# Designing a minibinder against a Burkholderiales thioredoxin domain-containing protein

This site poses a problem of mixed chemistry. Methionine, leucine and proline offer nonpolar surface, but they lie among arginines and backbone groups that need water or a polar partner. A binder has to cover the former while accommodating the latter.

The target is a thioredoxin domain-containing protein from Burkholderiales: MLSLCAPLAAALEIVPFSAEALAQAQRADAPIALHFHSKSCGTCRLQAKAFEAMRADTGLALTLLVVDFDEDRETSRAFRVMAPGALIVLRGSVERARLLGVVEPERLRAALRSAL

The starting design is a helical minibinder of 75 residues: NPESRRLLRRIRSRIRRLRRRARRARPSRRREFEEMLEAFAEEVEEAEENGASEEILEHFLQSLQEIAEELEEAN

Predicted complex (target, then binder):
């Protein structure tokens, strides 16, 4: 019934990191982002709050994968991330943006858009 | 800000010391640590350019401590 009113399909999707989700986006040459998050990181909490608010932005159609910085050192190492609070934005396999420790929503949004 | 500059100097100094220790590591582990520390140095430069907070810079120091422990265990 409601498939014609599905702006939710065009919204930012925030999900836990999985290697399969990343590989799928790479195969599809799709936009995808990684947020490296630690529970002990206040910067990360501010960034997560900003991303959650961005779910209302219907033009921000990509998946944000949340990497657990404390438990997934392998993924952090693969992306050369040495501290939490990093945002890496990709189109397929091409890195379009990398922000480290940025909390301003406008800068975060611009980075996400760089892959669209 | 002066505290961020102080932290960055500490981070860079520790990277230099760890690079020297890595050169003395067993040959089988030397390349691994040297490449990791080079990538770390590049990440620090990016963080400075992005205006990373003192909190984030302090996490760099914690990560360097973890690398130091790994390097000691590898020897």
């Amino acid at each position: 019934m409601l498939s014609l009113c599905a702006p939710l399909a065009a919204a930012l999707e925030i999900v836990p990191f999985s290697a399969e989700a990343l590989a799928q986006a790479q195969r599809a040459d799709a936009p995808i982002a990684l947020h490296f998050h630690s529970k002990s990181c206040g910067t990360c909490r501010l960034q997560a709050k900003a991303f959650e608010a961005m779910r209302a932005d219907t033009g921000l159609a990509l998946t944000l994968l949340v990497v657990d910085f404390d438990e997934d050192r392998e993924t952090s190492r693969a992306f050369r991330v040495m501290a939490p609070g990093a945002l890496i934005v990709l189109r397929g396999s091409v890195e379009r943006a990398r922000l480290l420790g940025v909390v301003e929503p406008e800068r975060l949004r611009a980075a996400l858009r760089s892959a669209l | 800000n002066p505290e961020s500059r102080r932290l960055l100097r500490r981070i860079r100094s520790r990277i230099r010391r760890l690079r020297r220790r890595a050169r003395r590591a067993r040959p089988s582990r030397r390349r691994e640590f040297e490449e990791m520390l080079e990538a770390f140095a590049e990440e620090v430069e990016e963080a400075e350019e992005n205006g990373a907070s003192e909190e984030i810079l302090e996490h760099f120091l914690q990560s360097l401590q973890e690398i130091a422990e790994e390097l000691e265990e590898a020897n």

All structures and outcomes here are computed, with no experimental confirmation. Each variant is made from the best design so far and compared with it, and substitutions always refer to the binder.

## 1. E55A+I56E

Relative to the starting design, E55A+I56E probably binds far worse. In the binder's third helix, Glu55 originally hydrogen-bonds to target Thr43 and the backbone of Gly42 and Thr43, while Ile56 rests against Thr43. The variant yields no reliable pose. Removing the hydrogen-bonding carboxylate or charging its nonpolar neighbor could each be responsible.

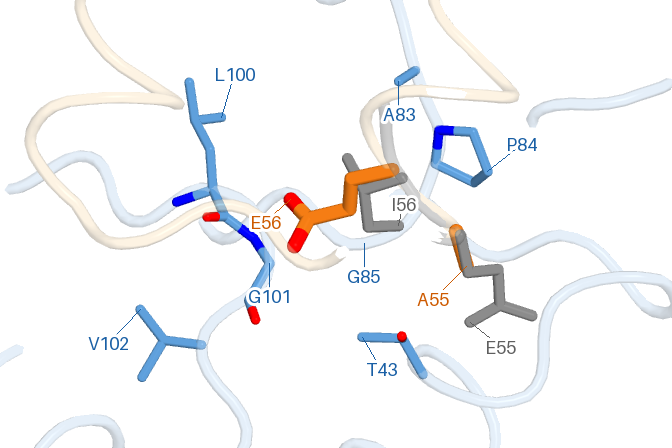
E55A+I56E overlaid on the earlier pose near target Thr43, Pro84 and Leu100, with old side chains gray, new ones orange and target residues blue. Each close-up shows one of several predicted models, with close polar atoms joined by dashes; the text follows the consensus of the predictions, so the two can differ.

## 2. E42N

Given E42N, the model would expect essentially unaltered binding. Glu42, in the binder's second helix, forms a salt bridge with target Arg80, whereas neutral asparagine finds no lasting partner. A few other contacts shift, and the bridge appears dispensable. The starting design stays.

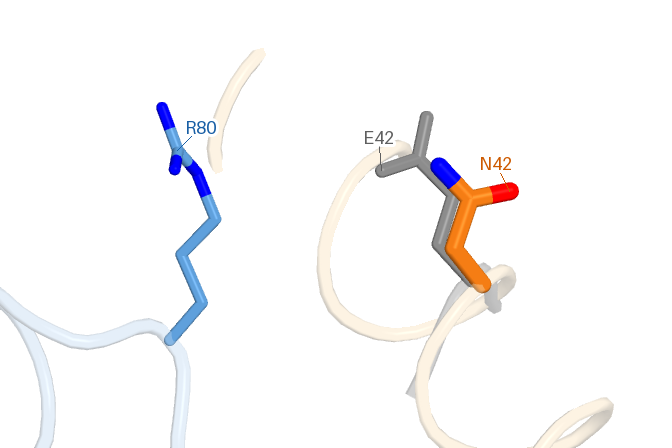
E42N with target Arg80.

## 3. F40I+H59E

The F40I+H59E variant should bind much less tightly than the starting design. Binder Phe40 lies against target Met82, and binder His59 against target Pro84, but after substitution the model cannot place the binder with confidence. A carboxylate may suit the proline ring poorly, though the isoleucine could also contribute.

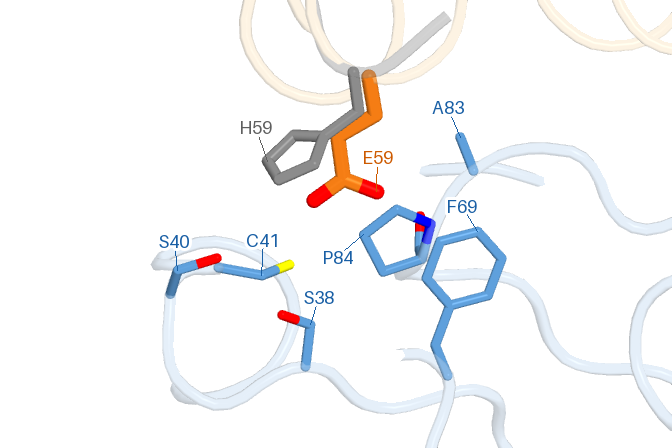
H59E overlaid on the earlier pose near target Cys41, Phe69, Ala83 and Pro84.

## 4. H59F

H59F is predicted to be an affinity-enhancing change. Where histidine touches only target Pro84, phenylalanine also reaches Cys41 and Ala83. A wholly nonpolar ring plausibly fits these loop residues better and has no nitrogens to strip of water. H59F is carried forward.

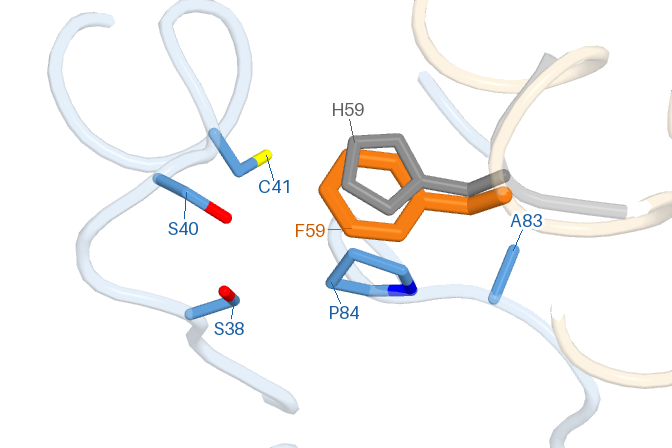
H59F with target Ser38, Cys41, Ala83 and Pro84.

## 5. F40I+I56A

With F40I+I56A, affinity will probably fall sharply. Binder Phe40 and Ile56 cover target Met82 and Thr43, respectively, and their replacement leaves no dependable pose. Alanine may leave a gap beside Thr43, or branched isoleucine may fit badly against Met82. Both substitutions at work together prevent a firmer reading.

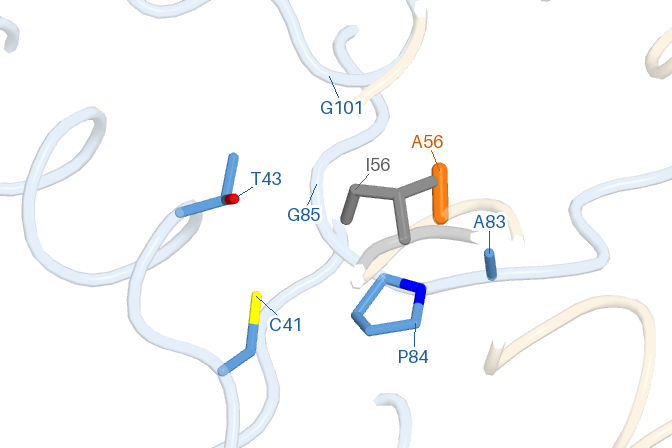
I56A overlaid on the earlier pose near target Thr43, Pro84 and Gly101.

## 6. E35D+F40A

Relative to the best design so far, E35D+F40A seems to favor complex formation in the model. Binder Glu35 has no steady partner, and Asp35 only grazes target Arg80. Ala40 keeps the contact with target Met82, which binder Ser63, Leu64 and Ile67 now also pack against, while binder Phe60 loses target Ala83.

Removing the ring may let the second and third helices close around the methionine, although neither substitution is tested alone. Both are kept.

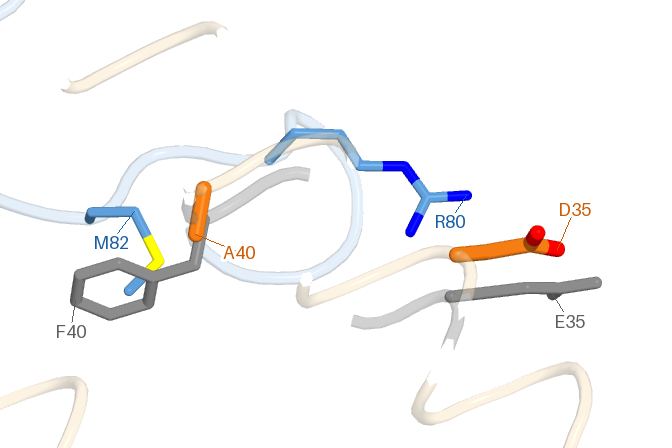
E35D+F40A with target Arg80 and Met82.

## 7. A52D

A52D probably binds far worse than the best design so far. Ala52 sits in the loop between the binder's second and third helices, just brushing target Leu100. With aspartate, no credible complex emerges, perhaps because a larger, charged group is hard to accommodate beside the leucine.

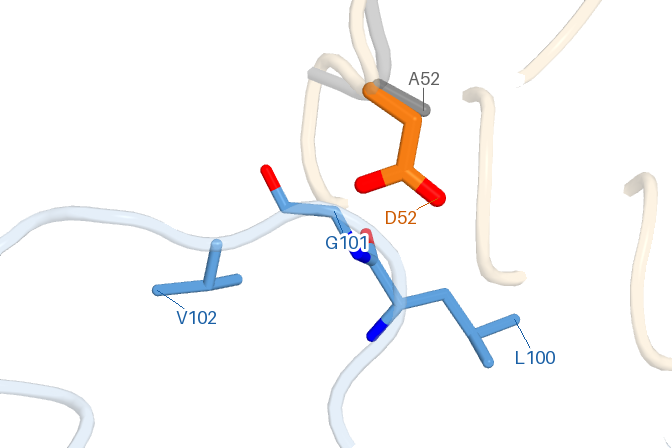
A52D overlaid on the earlier pose near target Leu100, Gly101 and Val102.

## 8. A40L+F59Y

Given A40L+F59Y, the model would expect greatly diminished binding. Binder Ala40 meets target Met82, and binder Phe59 covers target Cys41, Ala83 and Pro84; the variant's placement is uncertain. Leucine could crowd the methionine, or the tyrosine hydroxyl could lack room or a partner.

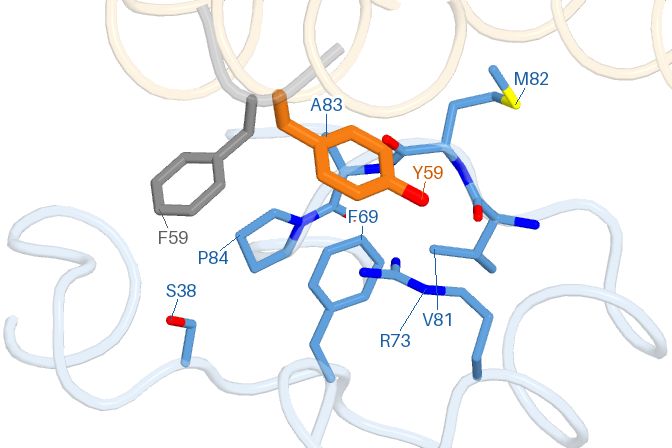
F59Y overlaid on the earlier pose near target Ser38, Phe69, Ala83 and Pro84.

## 9. I56K+I67F

The I56K+I67F variant should bind much less tightly than the best design so far. The two isoleucines, both in the binder's third helix, contact target Thr43 and Met82, respectively. No trustworthy pose remains, which might reflect a partly buried lysine charge, an oversized ring beside Met82, or both.

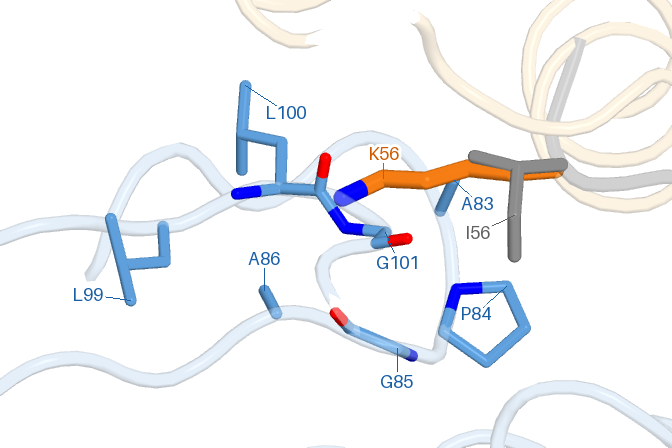
I56K overlaid on the earlier pose near target Ala83, Pro84, Leu100 and Gly101.

## 10. A52M

A52M is predicted to be an affinity-reducing change. Methionine makes fuller contact with target Leu100 than alanine does, yet binder Asn50 loses its hydrogen bond to the Leu100 backbone. The added bulk may displace the loop at a cost that the extra packing does not repay.

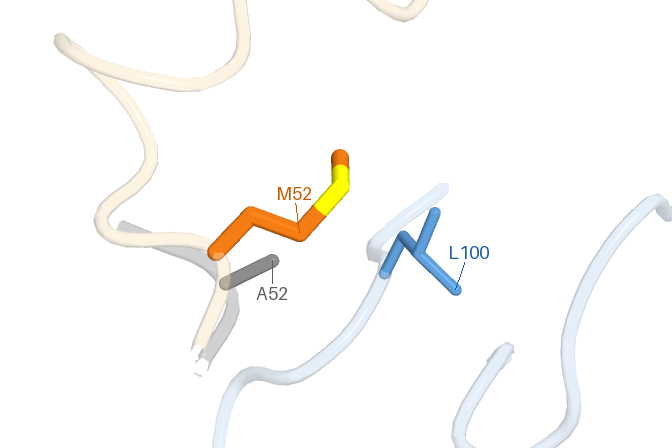
A52M with target Leu100.

## 11. E43K+A47K

With E43K+A47K, affinity will probably drop steeply. In the binder's second helix, Glu43 forms a salt bridge with target Arg98 and touches Met82 and Leu100, while Ala47 lightly meets target Leu100. The double lysine variant has no settled pose. Repulsion from Arg98 is a likely factor, as is charge against the leucine.

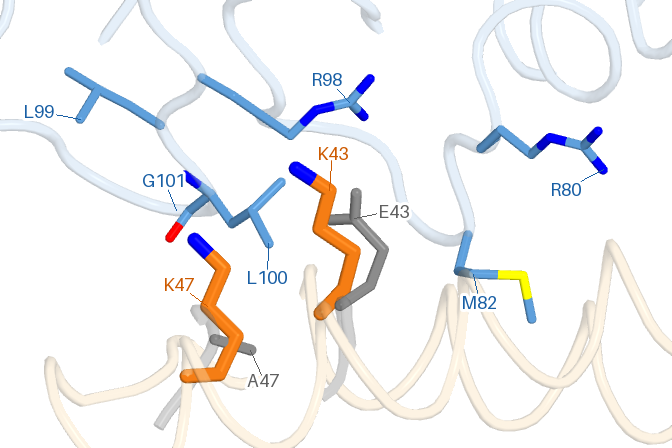
E43K+A47K overlaid on the earlier pose near target Met82, Arg98 and Leu100.

## 12. E46L+Q62R

Relative to the best design so far, E46L+Q62R seems to favor the modelled complex strongly. Binder Glu46 only skims target Arg98 and Leu100, whereas Leu46 packs against both, plausibly using the hydrocarbon stem of the arginine. Neither glutamine nor arginine at binder position 62 holds a target contact.

The contacts point toward Leu46, but an indirect effect of Arg62 cannot be excluded. Both are carried forward.

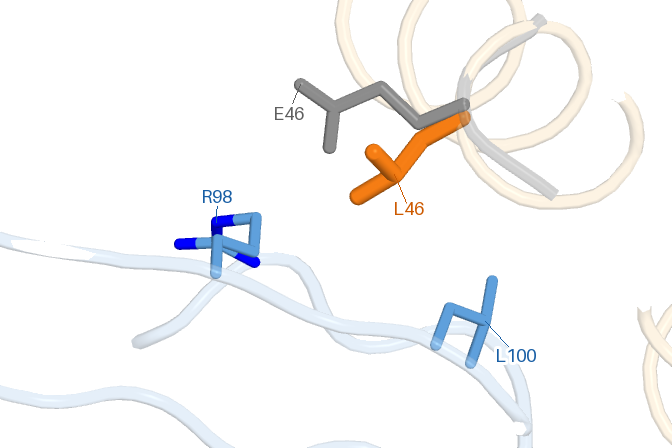
E46L with target Arg98 and Leu100.

## 13. A52F

A52F probably binds far worse than the best design so far. Alanine's light touch on target Leu100 gives way to a ring with no stable target contact, and binder Asn50 again loses its bond to the Leu100 backbone. Together with aspartate and methionine, this suggests that the loop position needs a small side chain.

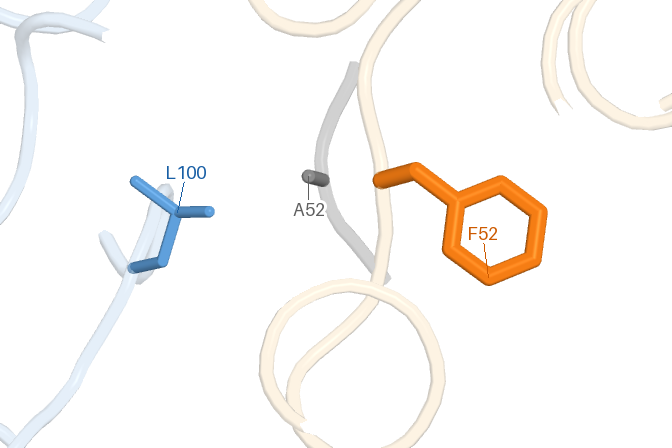
A52F with target Leu100.

## 14. A47I+S63D

Given A47I+S63D, the model would expect much weaker binding. Binder Ile47 contacts target Leu100, as alanine does. Binder Asp63 still touches target Met82 but loses serine's hydrogen bond to its backbone, possibly because a carboxylate cannot act as a donor. Binder Glu43 also trades its salt bridge with target Arg98 for a bond to the Met82 backbone. Either substitution could drive these changes.

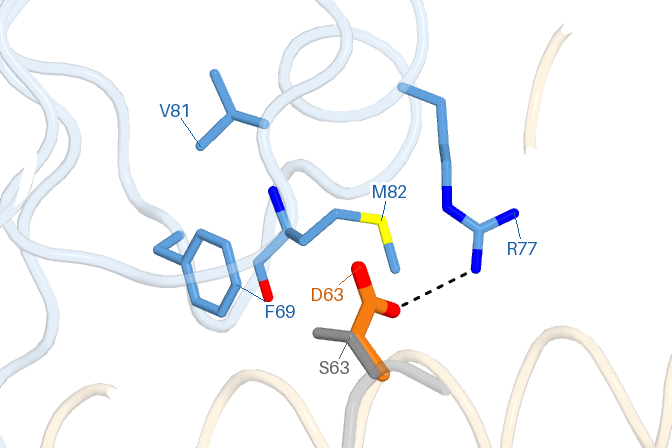
S63D with target Phe69, Arg77, Val81 and Met82.

## 15. E43K+E55R

The E43K+E55R variant should bind far less tightly than the best design so far. Both charges are reversed, and the model finds no convincing pose. Lysine cannot replace binder Glu43 in the salt bridge with target Arg98, and arginine cannot accept the hydrogen bonds that binder Glu55 makes at target Gly42 and Thr43. Either loss might suffice.

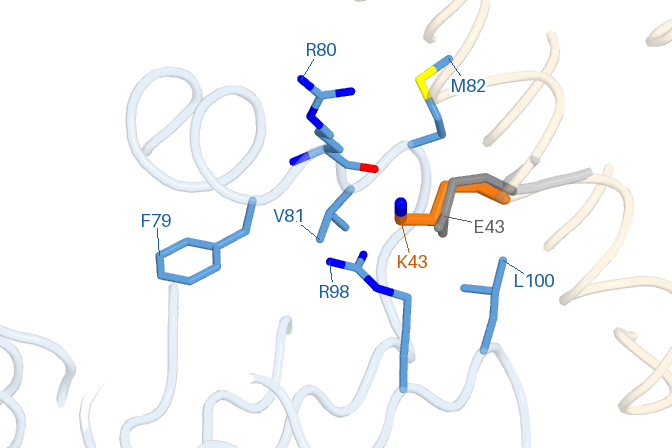
E43K overlaid on the earlier pose near target Arg80, Met82, Arg98 and Leu100.

## 16. E66P+I67D

E66P+I67D is predicted to be a strongly affinity-reducing change. Binder Glu66 grazes target Arg73 and Arg77, and Pro66 packs against Arg73. Binder Asp67 retains only a trace of isoleucine's contact with target Met82, and binder Met36 loses target Arg77. Proline may distort the third helix, while aspartate is a poor cover for methionine.

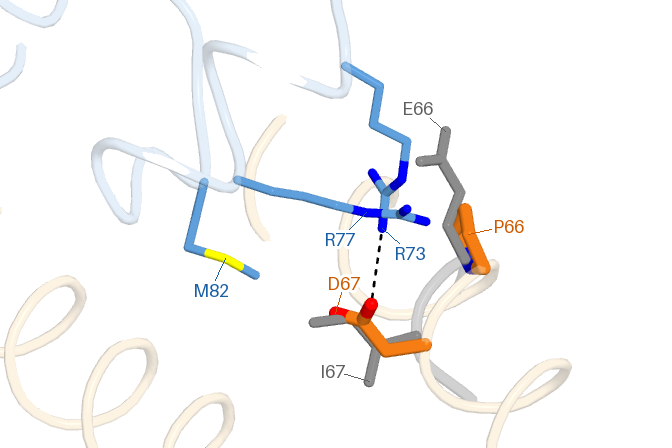
E66P+I67D with target Arg73, Arg77 and Met82.

## What the predictions favor

The best design overall is variant 12, carrying E35D+F40A+E46L+H59F+Q62R. It has a confidently modelled interface and is predicted to bind far better than the starting design.

Its sequence is: NPESRRLLRRIRSRIRRLRRRARRARPSRRREFEDMLEAAAEEVELAEENGASEEILEFFLRSLQEIAEELEEAN

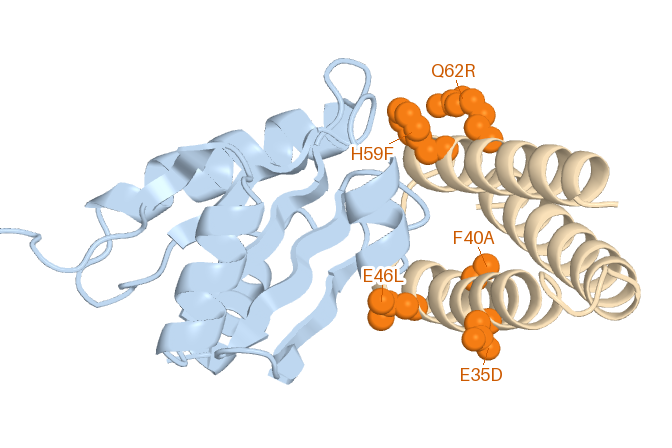
The final complex, with the target pale blue, the binder pale orange and side chains that differ from the start as orange spheres.

The predictions favor nonpolar cover at three patches. Target Met82 is surrounded by a small binder Ala40 together with Phe60, Leu64 and Ile67. Target Cys41, Ala83 and Pro84 suit a nonpolar ring, binder Phe59. Target Leu100 takes binder Leu46, Ala47 and Ile56.

Polar partners complete the modelled interface. Binder Glu55 bonds to target Gly42 and Thr43, with Ser53 also reaching Thr43. Binder Asn50 and Ser63 bond to the backbone of target Leu100 and Met82, respectively. Binder Glu43 pairs with target Arg98, and binder Glu70 with target Arg73 and Arg77, whereas the salt bridge to target Arg80 seems optional.

The clearest thing to avoid is a bulkier or charged side chain at binder position 52. On the weaker evidence of paired substitutions, the predictions also disfavor positive charge at binder positions 43 and 55, any charge at 47, 56, 59, 63 or 67, branched side chains at 40, and proline within the third helix.